# Minibinder design review: a HAAT family ABC transporter ATP-binding protein

The target was amino acid/amide ABC transporter ATP-binding protein 2, HAAT family, from Pseudomonadota.

Target sequence: MTEAQLMEVRALSITYGVDRAVDHVSFAIARGTSLVLAGNNGAGKTSVLGALAGLRLRGQRVSGEAVFGGVVLRMGDIAQRIRQGVRLVPDREKVFGLLSVADNLRIGAARTRSNAIRLDDVLGWFPRLAERRGSLAGNLSGGEQQMLGIGMALLASPQLLLLDEPTLGLAVPVIEDLCERLARLRREAGLTMLVAESDSQWLAALADTAAVLDRGRLLRTFGTLSRGDLGTIHDLMLGLGANGDEADRPEDRHATV

Starting binder sequence: MSKAEEIAEKLIEKGKEGKVKQAIKELVNQLDIFPELKDKAIKFFLENREELPEEKKERLGID

All structures and binding effects described here were computed, not measured.

## The target's F96–L99 loop and its surroundings

With K14E and E58N, the complex was likely looser than with the starting binder, which remained the template for further edits. Binder K14 had only grazed target L98 and L99, while binder E58 had formed a salt bridge with target R58. The variant could not be placed reliably. Losing that bridge may have hurt, but neither edit was tested alone.

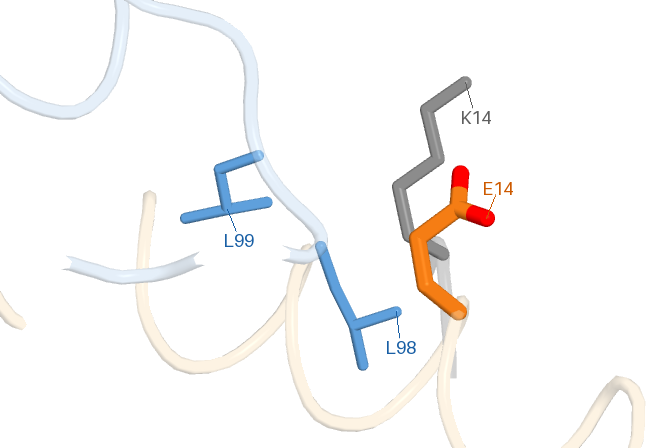
K14E beside target L98 and L99, with the old side chain in gray, the new one in orange and target residues in blue. Each close-up shows one of several predicted models, with close polar atoms joined by dashes; a bond that most other predictions lack is treated as absent in the text.

The E26K design was a large predicted regression from the template. Binder E26 had rested against target F96, G97 and L98 and hydrogen-bonded to the backbone of the latter two. Lysine gave no dependable binding geometry. A carboxylate can accept hydrogen bonds from backbone amides and lysine cannot, so the edit probably removed an anchor.

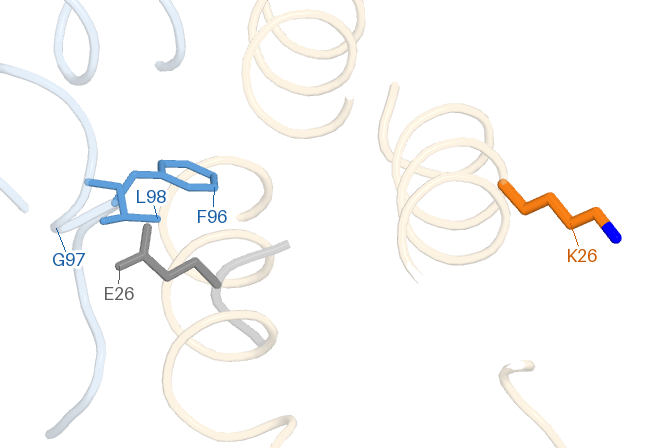
E26K laid onto the earlier design's pose, with target F96, G97 and L98.

K3L with D32M gave a far better predicted binder, which became the template. Binder K3 had scarcely reached target A110, whereas leucine lay against both R106 and A110. Binder M32 kept the aspartate's contact with target L55 and added I78. Among other shifts, binder E6 gained a salt bridge to target R106. Both edits replaced a charge with a nonpolar group beside nonpolar surface, a plausible source of the gain, though their shares could not be separated.

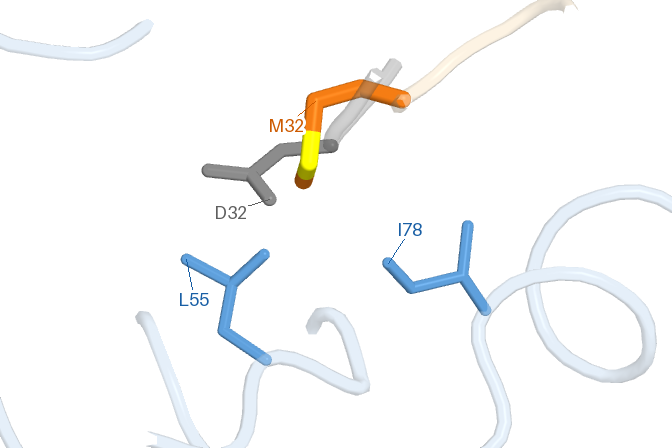
D32M with target L55 and I78.

Against the template, the N29W variant lost heavily on predicted affinity. Binder N29 had hydrogen-bonded to target E93, which the tryptophan only brushed. Giving up that bond with little packing in return may have been costly, although the contacts did not fully explain so large a drop.

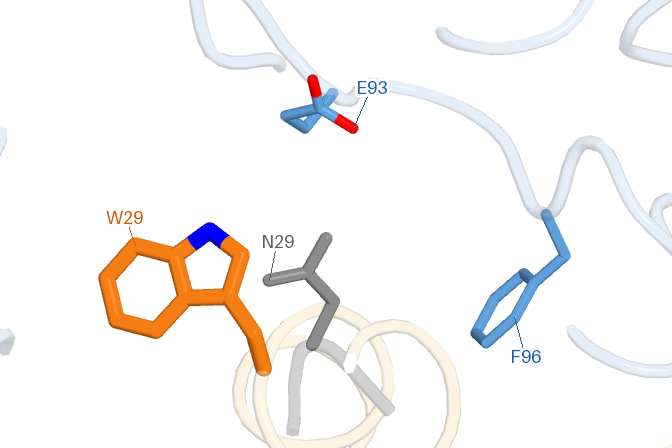
N29W with target E93 and F96.

In this binder, K19E with E36G sharply reduced modelled binding. Binder position 19 touched target L98 as either residue, but glycine lost the salt bridge from binder E36 to target R111. That loss, glycine's tendency to loosen a helix and the charge reversal at position 19 could each have contributed.

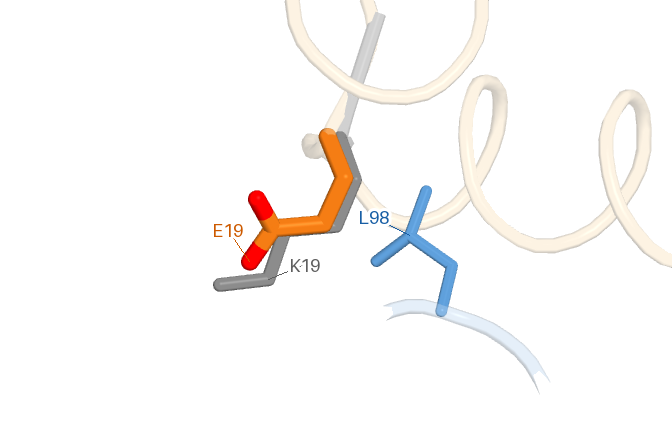
K19E with target L98.

## Binder helices 1 and 2 along the target's F96–A110 stretch

The complex bearing L3E was likely far looser than the template's. Binder L3 had packed against target R106 and A110. Glutamate instead formed a salt bridge with R106, while binder E6 lost its own bridge to that arginine. The design apparently exchanged one ion pair for another and sacrificed nonpolar packing along the way.

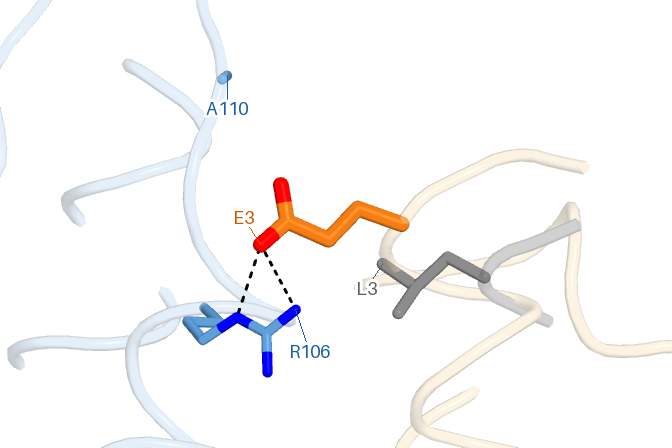
L3E with target R106 and A110.

Combining K10I with K19E produced a steep computed regression from the template. Binder K10 had paired with target D103, despite sitting near the like charge of target R106, and binder K19 had leaned on target L98. No trustworthy pose emerged. The D103 bridge may have been important, but K19E had now appeared in two poor designs and could also have been responsible.

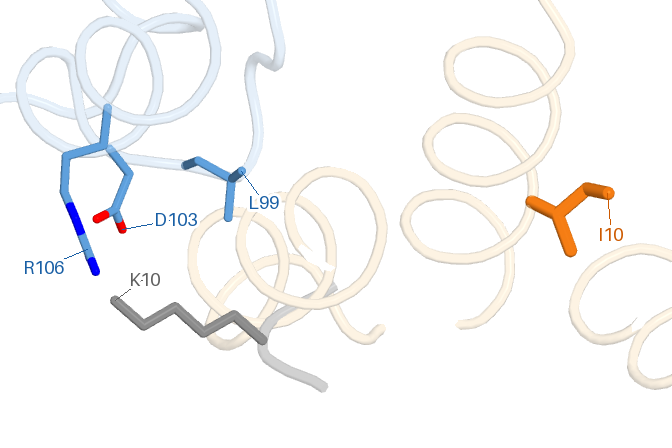
K10I laid onto the earlier design's pose, with target L99, D103 and R106.

E26V made a far worse predicted binder, with no well-defined placement on the target. Valine's side chain cannot reproduce the hydrogen bonds from binder E26 to the backbone of target G97 and L98. With both a positive and a nonpolar replacement faring badly, this loop seemed to need a hydrogen-bond acceptor.

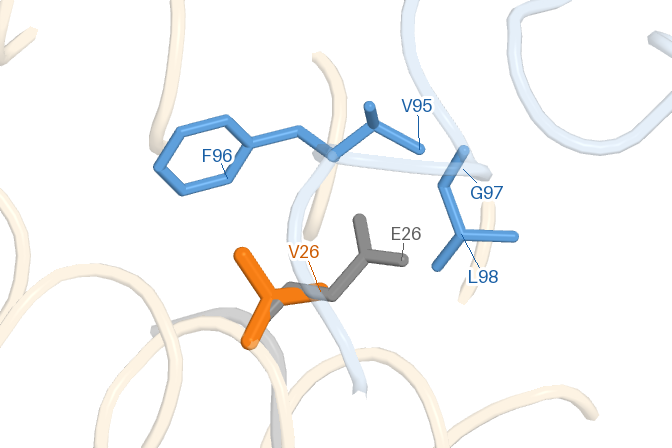
E26V with target V95, F96, G97 and L98.

## The target surfaces around I107, I78 and E93

The I33F variant beat the template on predicted affinity and replaced it. Binder I33 had contributed a backbone hydrogen bond to target R111. Phenylalanine gave this up and settled against target F96, I107, G108 and M152, while binder P35 gained contact with target A79. The larger, flat ring probably covered a hydrophobic patch that isoleucine had not reached.

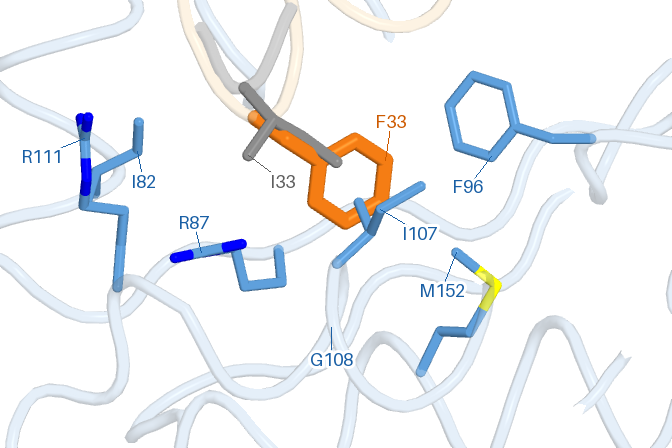
I33F with target residues including F96, I107, G108, R111 and M152.

In the new template, P35V with R59H greatly weakened predicted binding. Binder P35 had touched target I78, A79 and I82, of which valine kept only A79. Histidine lost the contact between binder R59 and target L57, and the bridge from binder E36 to target R111 also disappeared. Reduced packing at either site could have mattered, as could a change of shape at the start of helix 3 without its proline.

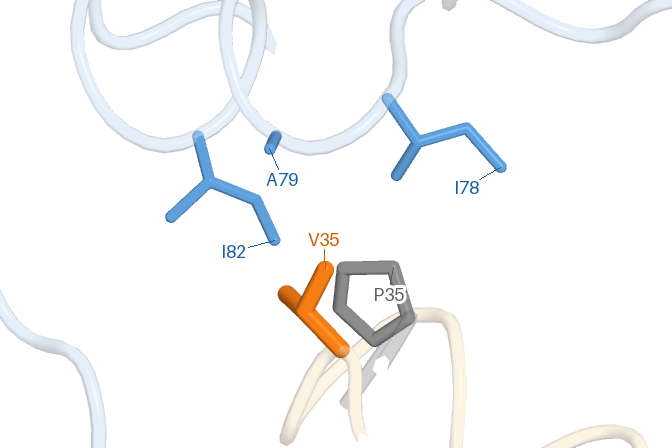
P35V with target I78, A79 and I82.

With I7Y, the complex was expected to be much looser than the template's. Binder I7 had sat against target L99 and I107. Tyrosine kept both, reached target D103 and hydrogen-bonded to target R106, but that arginine lost its packing with binder L3 and its bridge to binder E6. The bulky ring seemed to disrupt an arrangement worth more than the contacts it added.

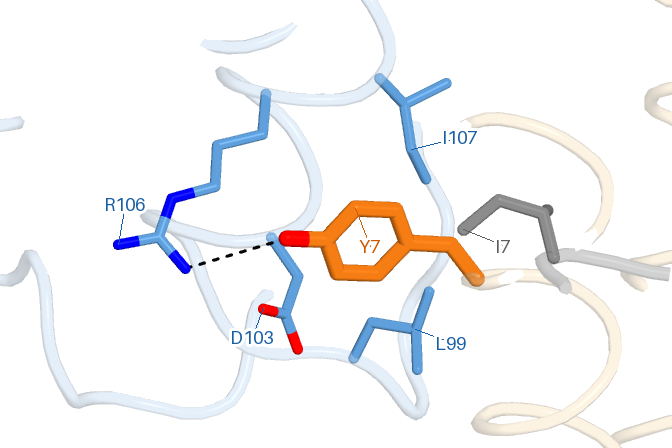
I7Y with target L99, D103, R106 and I107.

N29W, now made in the template containing F33, brought no real predicted change and was not kept. The hydrogen bond to target E93 was lost again, but this time tryptophan lay against target P90, K94 and F96. That packing may have repaid the loss, suggesting that an edit's cost can depend on its neighbours.

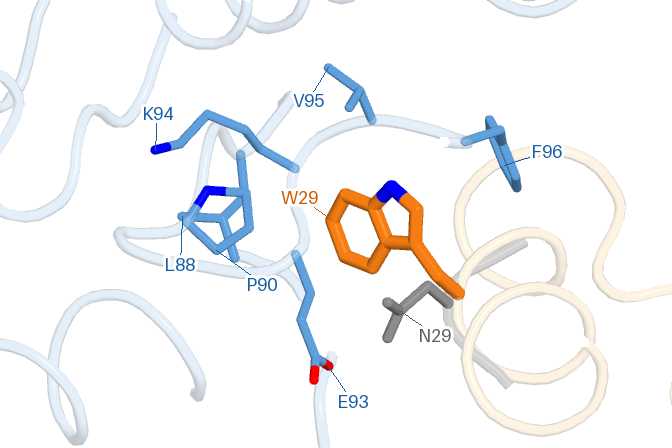
N29W with target residues including P90, E93, K94 and F96.

Q30L yielded a better modelled binder and was carried forward. Binder Q30 had touched target F96, and leucine spanned both F96 and I107, with no contact changes elsewhere. One helical turn from binder F33, a nonpolar side chain presumably suited the same hydrophobic patch better than an amide did.

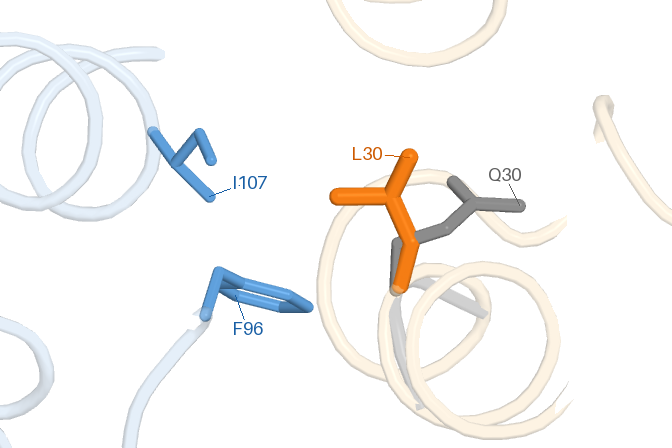
Q30L with target F96 and I107.

## The binder's C-terminal region and the end of helix 2

The variant carrying G61R and I62K roughly tied with the template on computed affinity and was set aside. Binder position 61 made no lasting target contact as either residue, and lysine lost the faint contact between binder I62 and target R58. Binder D63 also lost its bridge to R58, so the tail appeared to contribute little.

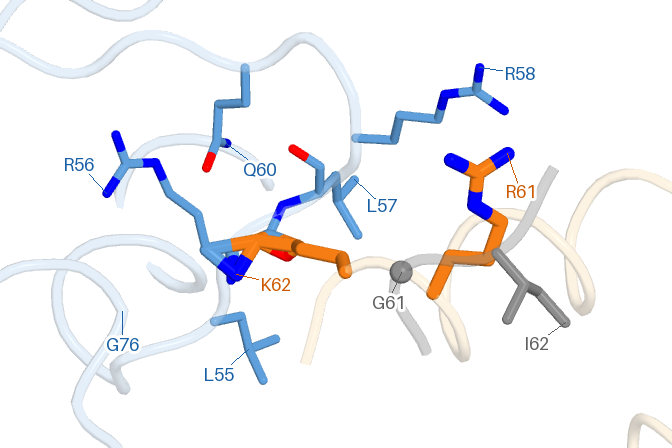
G61R and I62K, with the old binder laid onto the new pose, near target L55, R56, L57 and R58.

In this binder, L31W reduced predicted binding. Leucine and tryptophan alike only skimmed target I78, so the extra bulk found no new surface. Binder E58 stopped packing against target R58, but the contacts offered no clear explanation for the decline.

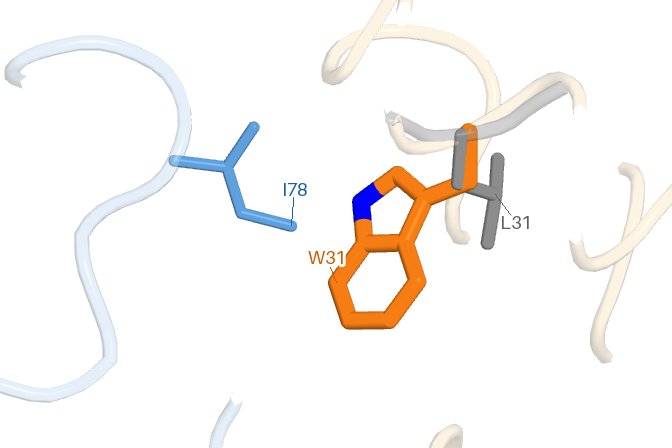
L31W with target I78.

The complex formed with F33A and D63R was likely looser than the template's. Alanine regained the backbone hydrogen bond to target R111 but lost the ring's contacts with target F96, I107, G108 and M152. Arginine lost the bridge from binder D63 to target R58. Because that bridge had vanished earlier without a penalty, the missing ring was the likelier cause, though this design did not isolate it.

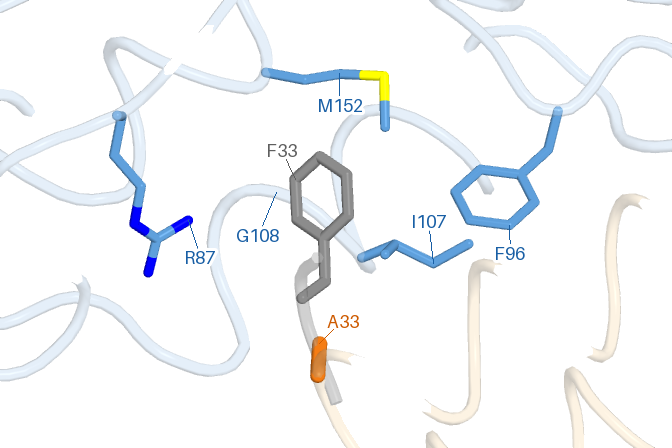
F33A with target R87, F96, I107, G108 and M152.

The E55L design showed essentially no predicted change from the template and was not adopted. Binder E55 had touched target L57, whereas leucine found no stable partner, and binder K56 lost a salt bridge to target E93. These helix 4 contacts were apparently dispensable.

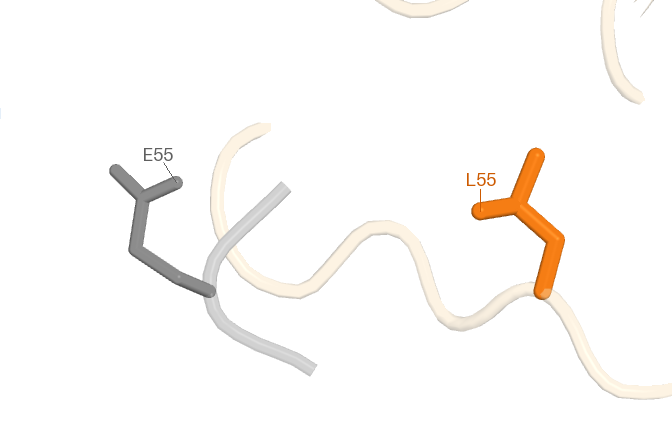
E55L, with the old binder laid onto the new pose and no target residue close enough to draw.

## The interface as a whole

The best design carried K3L, Q30L, D32M and I33F. It was predicted to bind far better than the starting binder, and its interface was modelled with confidence.

Final binder sequence: MSLAEEIAEKLIEKGKEGKVKQAIKELVNLLMFFPELKDKAIKFFLENREELPEEKKERLGID

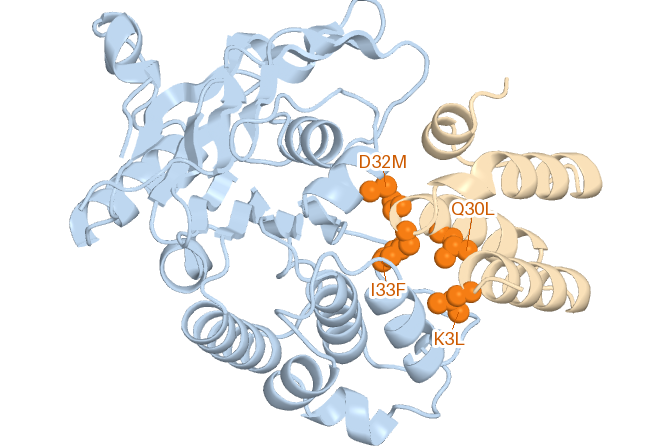
The final complex, with the target in pale blue, the binder in pale orange and side chains that differ from the start as orange spheres.

The predictions favored a hydrophobic centre, with binder L30 and an aromatic ring at position 33 covering target F96 and I107, and the ring extending to G108 and M152. Beside it, they favored binder E26 as a hydrogen-bond acceptor for the backbone of target G97 and L98. On binder helix 1, they preferred moderate-sized nonpolar residues at positions 3 and 7, with E6 free to pair with target R106.

Other preferences rested on paired edits and were less certain: nonpolar binder M32 against target L55 and I78, binder P35 against target I78, A79 and I82, and salt bridges from binder K10 to target D103 and from binder E36 to target R111.

On the binder, the predictions argued against lysine or valine at position 26, glutamate at 3, tyrosine at 7 and tryptophan at 31. Tryptophan at 29 was neutral at best, and the edits at 55, 61 and 62 brought no gain. Added nonpolar bulk was favored where it reached hydrophobic target surface while sparing the E26 anchor and the salt bridges flanking the centre.